Minibinder design against a Neptunomonas phage tail terminator protein

The target was the phage tail terminator protein from Neptunomonas, possibly a single domain of it.

Target sequence: MAPEPQIVEQLEALDIFTEVISTDDADMRANQLRAPAAVVLYGGYSVDKTAQNNQTVGIKEQWDVVVILQAGNTNSSGLNGEAKGLMEQVMSSLMGFTPQGYYSSLVPVTPEKPFYDETYGYYPMSFEVSRVIKRT

Starting binder: MSEADRVLLEFLRLKEELEAAGVDTAALFAMAEHGYQRAKRSDDEGGLRTAREALEWAEEAVEEVERR

Modelled complex:
Amino acid sequence: MAPEPQIVEQLEALDIFTEVISTDDADMRANQLRAPAAVVLYGGYSVDKTAQNNQTVGIKEQWDVVVILQAGNTNSSGLNGEAKGLMEQVMSSLMGFTPQGYYSSLVPVTPEKPFYDETYGYYPMSFEVSRVIKRT
Amino acid sequence: MSEADRVLLEFLRLKEELEAAGVDTAALFAMAEHGYQRAKRSDDEGGLRTAREALEWAEEAVEEVERR
Repeated sequence: MAPEPQIVEQLEALDIFTEVISTDDADMRANQLRAPAAVVLYGGYSVDKTAQNNQTVGIKEQWDVVVILQAGNTNSSGLNGEAKGLMEQVMSSLMGFTPQGYYSSLVPVTPEKPFYDETYGYYPMSFEVSRVIKRT
Repeated sequence: MSEADRVLLEFLRLKEELEAAGVDTAALFAMAEHGYQRAKRSDDEGGLRTAREALEWAEEAVEEVERR
């Protein structure tokens, strides 16, 4: 099973996001977003090494989660304080999560920097997961 | 000017147009800007691909708005 729906399921289980969106739901991407939200993105893969006379290959897949918050409605700890709380929960949920069909768990890696527009703040998080593909 | 720069600049033009039409662009912008940052930091094909996908969807959204 692909890891994307399993990551979405993990984030939905936190019950802290109004919406959790994946790129597979692209026809809704230009529609009104209900913050706080999370967008799950596939970050690609890299080949670690091949082994056993090209019979196996190790790959690292990257999965990204962009936490999105609306700027105009948060007054208490400010936008960055709310973001930290949500990001800690996402980290706690996904760090060590092993998607079905994988032998390793998600490991957090250094994310891209946050960015903003007039309406929202965007807080990227990134995770890697490794697997081995064998020649059949 | 890199290909990633060109993709993001074109996306941002469409983002302005979509926002003027009342369309929420947050999910597309998350894809475009995050993909751009990855492409610039590490020359990452995955980041560039993500940004290009956001651009394509923004183009489709503009076409839909113009048909209204």

All structures and binding outcomes here were computed, and none was measured experimentally.

1. The first candidate made the substitution F29V in the starting binder, which served as the template. F29, in helix 2, lay against target F115, D117 and Y122. Computed binding went down, and the template stayed. Valine reached only Y122, and binder D24, A26 and L28 also lost contacts. The short, branched side chain probably could not span this aromatic patch.

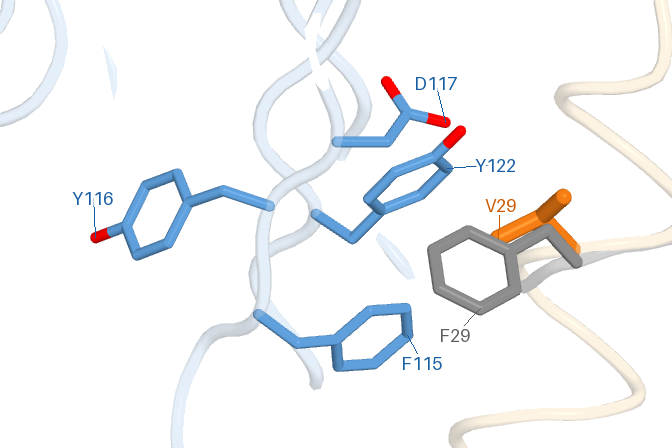
F29V beside target F115, D117 and Y122, with the old side chain gray, the new one orange and target residues blue. Throughout, dashed lines are the polar contacts of just the one model drawn; the description keeps to bonds found in a majority of the models.

2. A30I replaced a helix 2 alanine that touched V66 and Y122 on the target's strands. It was predicted to be neutral and was not kept. Isoleucine added target V39, L41, I68 and F115, but binder H34 lost its contact with L41 and its hydrogen bond to D64, and binder D24 lost its bond to Q32. These losses may have offset the extra hydrophobic packing.

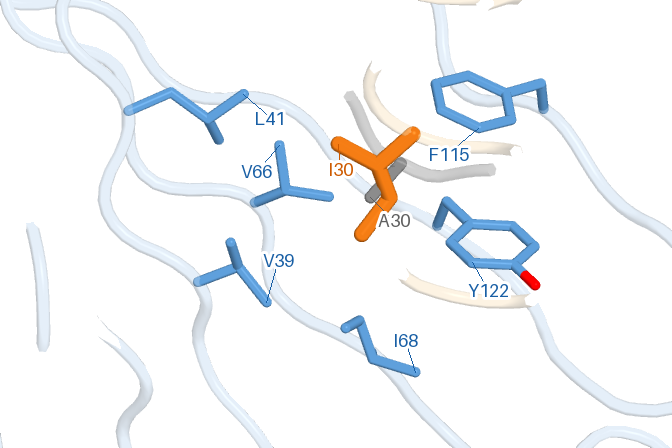
A30I among target V39, L41, V66, I68, F115 and Y122.

3. R41L changed a helix 2 arginine that formed a salt bridge with E112 in a target loop. The calculation strongly disfavored it, and it was dropped. The binder could no longer be placed reliably, plausibly because leucine offered the glutamate no charged partner.

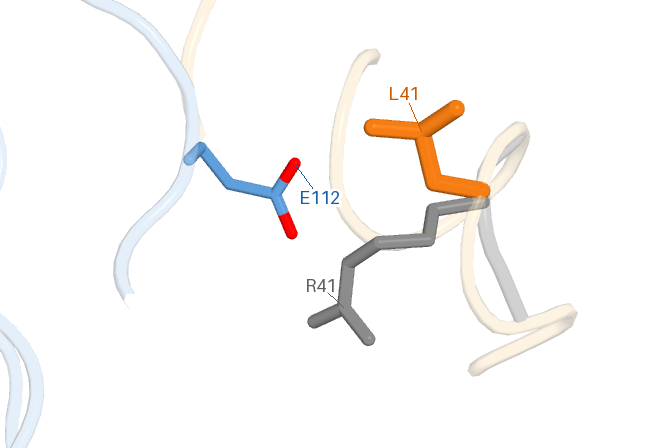
R41L near target E112, overlaid on the template's pose.

4. F29M exchanged the ring lying against target F115, D117 and Y122 for a flexible side chain. The candidate came out level in the prediction, so phenylalanine remained. Methionine held F115 and Y122, although D117 and some contacts of binder D24 and A26 slipped away. Compared with valine, this suggested that hydrophobic reach mattered more than aromaticity.

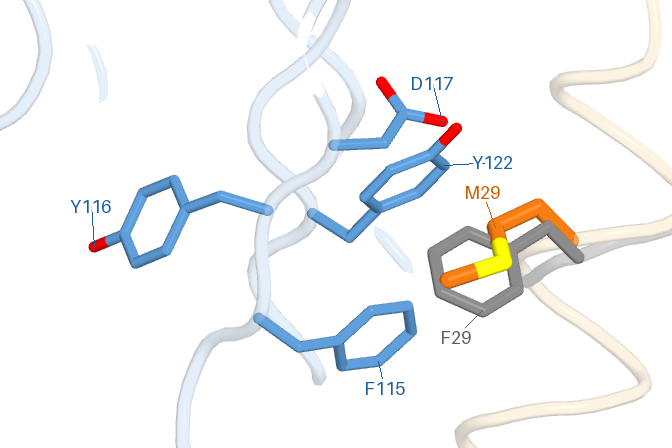
F29M beside target F115, D117 and Y122.

5. E33K reversed the charge of a helix 2 residue resting on target F115. It was predicted to be beneficial and became the template. Lysine still touched F115, which binder Q37 now reached too, while binder D24 lost its hydrogen bond to target Q32. No new salt bridge explained the gain, but a positive charge may have better suited a target loop carrying the acidic E112 and D117.

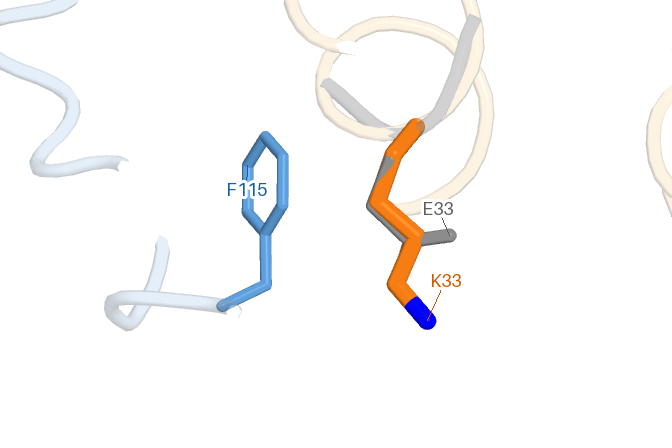
E33K next to target F115.

6. A30Y put an aromatic ring in place of the alanine facing target V66 and Y122. Computed binding went down sharply, and the substitution was discarded. No dependable binding mode emerged. A site that had accepted isoleucine probably lacked room for the longer, rigid tyrosine.

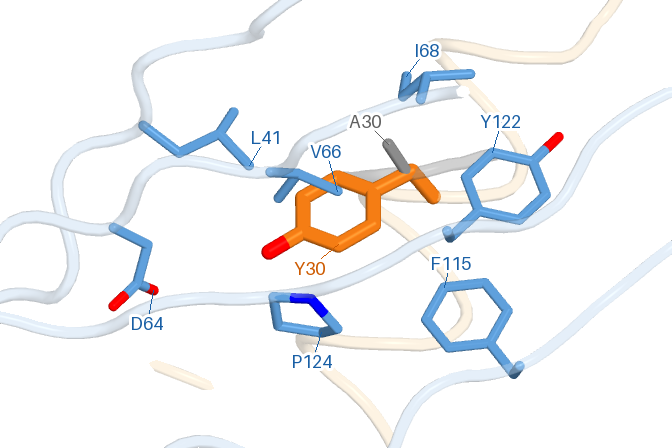
A30Y with target L41, V66, I68, F115 and Y122.

7. The next candidate was L8I+H34M. L8, in helix 1, had no lasting target contact, whereas H34, in helix 2, hydrogen-bonded to target D64 and touched L41, V66, E112, F115 and P124. The pair was predicted to be neutral and was not adopted. I8 stayed off the interface. M34 kept most of the packing but gave up F115 and the hydrogen bond, and binder Q37 and R41 also lost contacts. Filling this largely hydrophobic site seemed to matter more than bonding to D64.

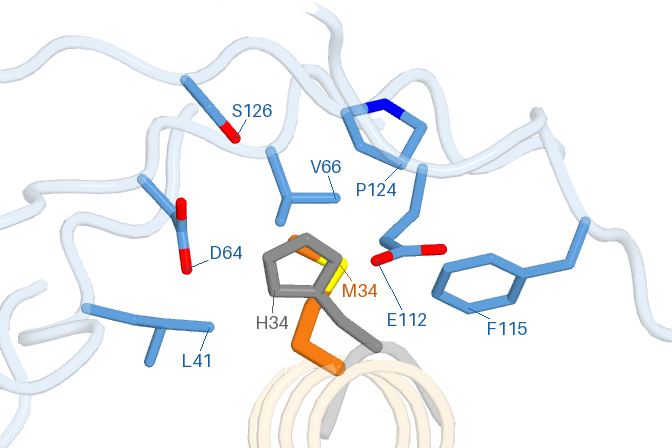
H34M surrounded by target L41, D64, V66, E112, F115 and P124.

8. A27L+G46E enlarged two small residues: A27, in helix 2, touched target M28, and G46, in helix 3, only grazed target G43. This candidate came out ahead in the prediction and became the template. L27 met target I21, R29 and V39, while E46 lay along the target strand at Y42, G43 and G44. Binder A26, A30 and M31 lost contact with target Y122, V66 and M28, respectively. The added packing probably outweighed these losses, but neither substitution could be credited alone.

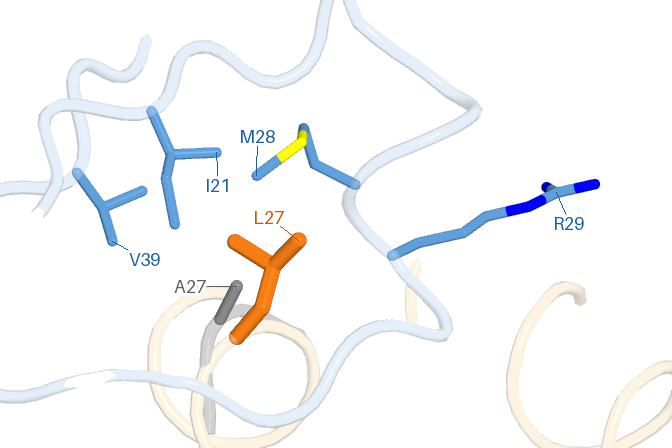
A27L with target I21, M28, R29 and V39.

9. L27T shortened the leucine that contacted target I21, R29 and V39. Computed binding was essentially unchanged, and leucine stayed. Threonine touched target M28 and V39, binder A26 and A30 regained target Y122 and V66, and binder H34 lost P124. Recovered packing nearby may have compensated for the smaller side chain.

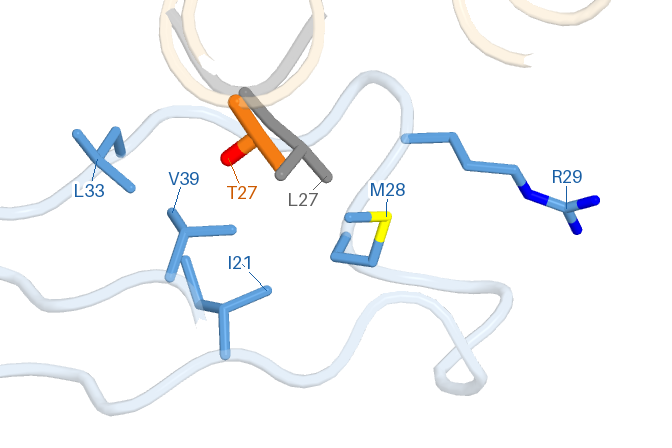
L27T with target I21, M28, R29 and V39.

10. F29E+Q37R altered two helix 2 positions. F29 covered target F115, D117 and Y122, while Q37 touched target E112 and F115 and hydrogen-bonded to the K113 backbone. The pair was predicted to destabilize the complex greatly and was set aside. R37 preserved the glutamine's contacts and added a bond to the target P114 backbone. E29, however, lost F115 and brought a negative charge close to D117, whose salt bridge with binder K15 disappeared. This made F29E the likelier cause, though it was not tested alone.

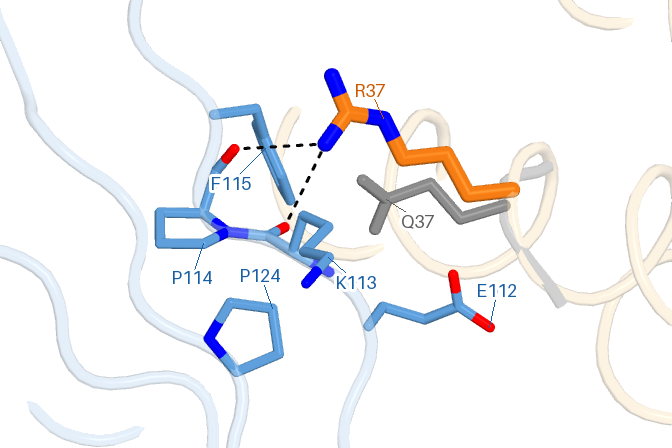
Q37R alongside target E112, K113, P114 and F115.

11. E19D shortened a helix 1 glutamate that sat near the like-charged target D117. The calculation neither favored nor disfavored it, and the template was retained. Aspartate made no persistent target contact, so the repulsion it relieved had probably been weak.

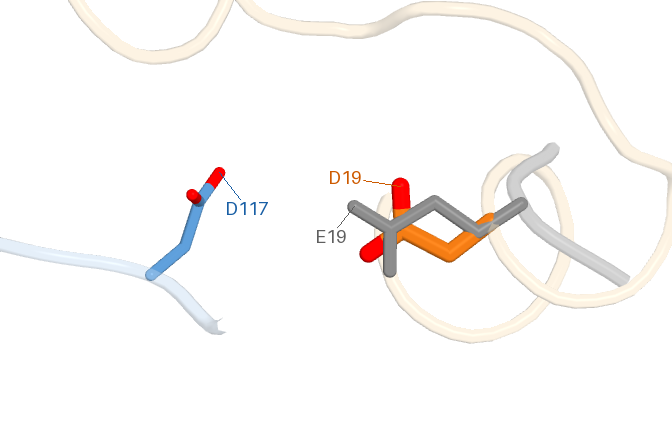
E19D near target D117.

12. E46Q removed the charge from the residue lying along target Y42, G43 and G44. The prediction showed no real difference, so glutamate remained. Glutamine made the same contacts, suggesting that this patch responded to side-chain shape more than to charge.

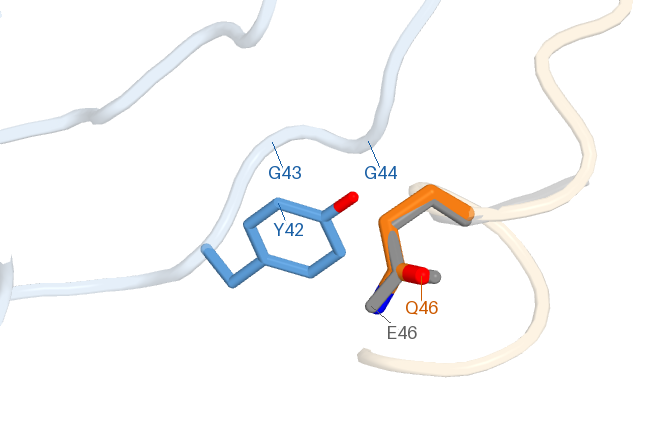
E46Q along target Y42, G43 and G44.

13. A30K introduced a charge at the alanine that now touched only target Y122. It was predicted to be highly deleterious and was not carried forward. The modelled placement became uncertain. Lysine was probably too long for the site and costly to bury among hydrophobic residues.

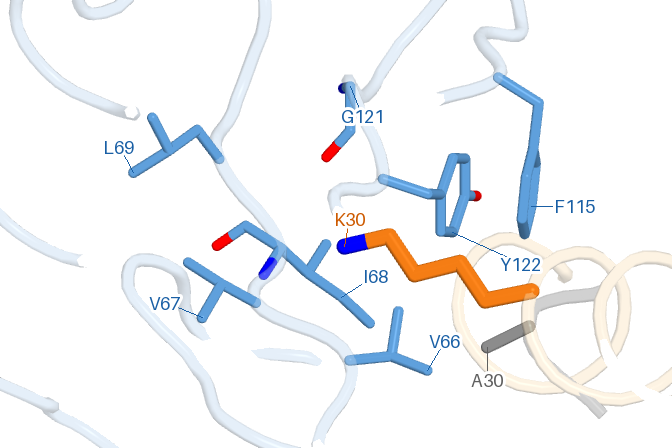
A30K near target V66, I68, F115 and Y122, overlaid on the template's pose.

14. L27D+F29E placed acids where L27 met target I21, R29 and V39 and where F29 met target F115, D117 and Y122. The candidate fell far behind in the prediction and was dropped. It had no well-defined position on the target. Carboxylates likely suited neither hydrophobic patch, but F29E had already appeared in a strongly disfavored pair, so the effect of L27D remained unclear.

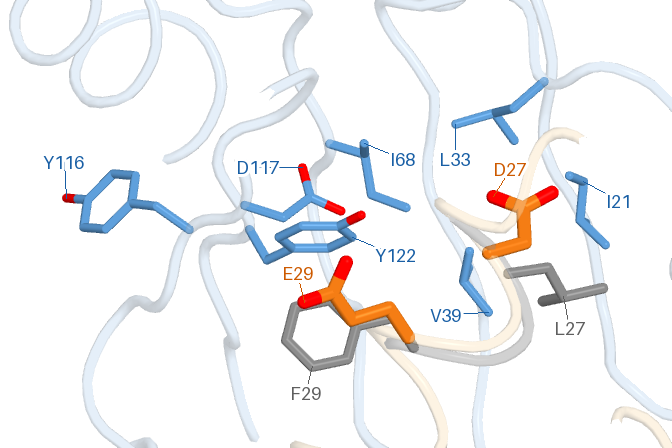
L27D+F29E near target I21, V39, D117 and Y122, overlaid on the template's pose.

15. In D24L+W57Y, the loop aspartate being replaced hydrogen-bonded to target Q32 and Y120, and the helix 3 tryptophan rested against target R29. Computed binding dropped steeply, leaving the template as it was. No trustworthy complex was obtained. Leucine could not supply those hydrogen bonds and tyrosine offered a smaller ring, so either substitution, or both, may have been responsible.

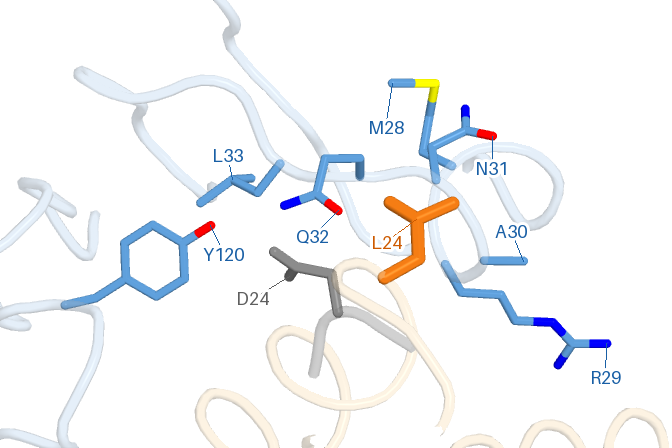
D24L near target Q32, L33 and Y120, overlaid on the template's pose.

16. R41K+E60D changed the arginine paired with target E112 and a helix 3 glutamate with no regular target contact. The combination was predicted to be neutral and was not kept. K41 maintained the salt bridge with less packing, D60 formed a salt bridge with target R29, and binder L27 picked up target M28. Together with R41L, this pointed to positive charge as the main need at position 41, although E60D could have masked a cost.

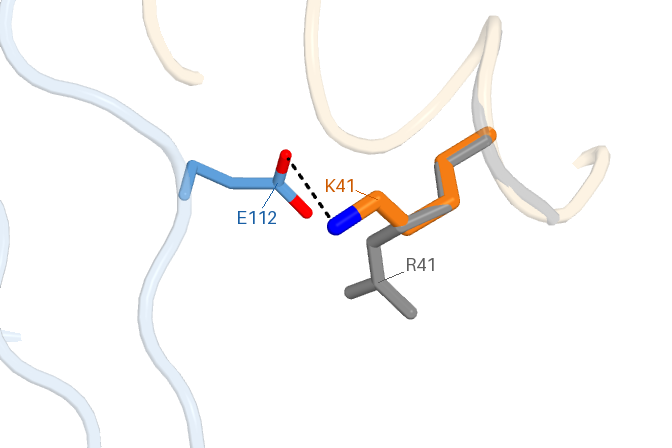
R41K next to target E112.

17. K15E+E46D reversed the helix 1 charge that formed a salt bridge with target D117 and shortened the residue lying along target Y42, G43 and G44. The calculation disfavored the pair, and the template stood. E15 faced D117 with a like charge, D46 no longer reached Y42, and binder D24 and H34 lost packing against target Y120 and V66. Both repulsion and shorter reach could have contributed.

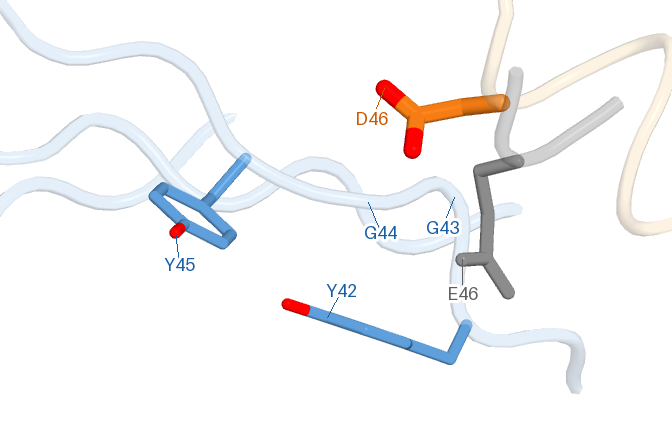
E46D along target Y42, G43 and G44.

The best design was candidate 8, which carried A27L+E33K+G46E and came out far ahead of the starting binder in the prediction, with a confidently modelled interface.

Final binder: MSEADRVLLEFLRLKEELEAAGVDTALLFAMAKHGYQRAKRSDDEEGLRTAREALEWAEEAVEEVERR

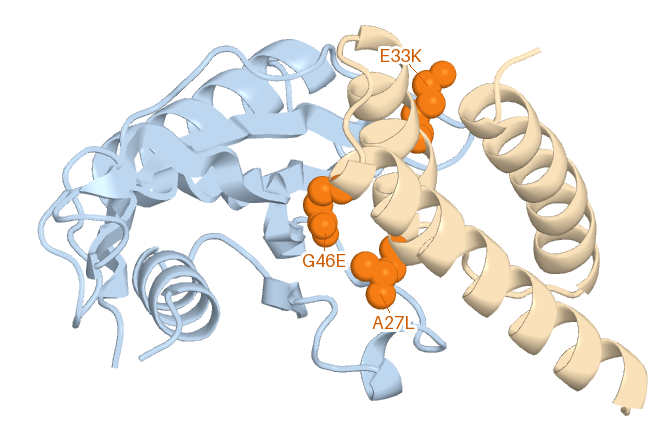
The final complex, with the target pale blue, the binder pale orange and the side chains that differ from the start as orange spheres.

Overall, the predictions favored a binder whose helix 2 covered the target's hydrophobic strands and the adjoining F115. Binder position 29 needed a long hydrophobic side chain, phenylalanine or methionine, and position 30 a compact nonpolar one, alanine or isoleucine. Histidine or methionine could fill position 34. Leucine at 27 and glutamate at 46 were favored together, with threonine and glutamine as respective neutral alternatives.

Along the target's acidic loop, the calculations preferred positive binder residues: arginine or lysine at 41 for E112, lysine over glutamate at 33, and probably lysine at 15 for D117. The final model also included hydrogen bonds from binder D24 to target Q32 and Y120 and from binder Q37 to the target K113 backbone, plus a salt bridge from binder R38 to target D64, though none was tested in isolation.

The predictions argued against valine at 29, tyrosine or lysine at 30, and leucine at 41. On evidence from paired substitutions only, they also argued against acids at 15 or 29, close to target D117, and against replacing binder D24 and W57 together.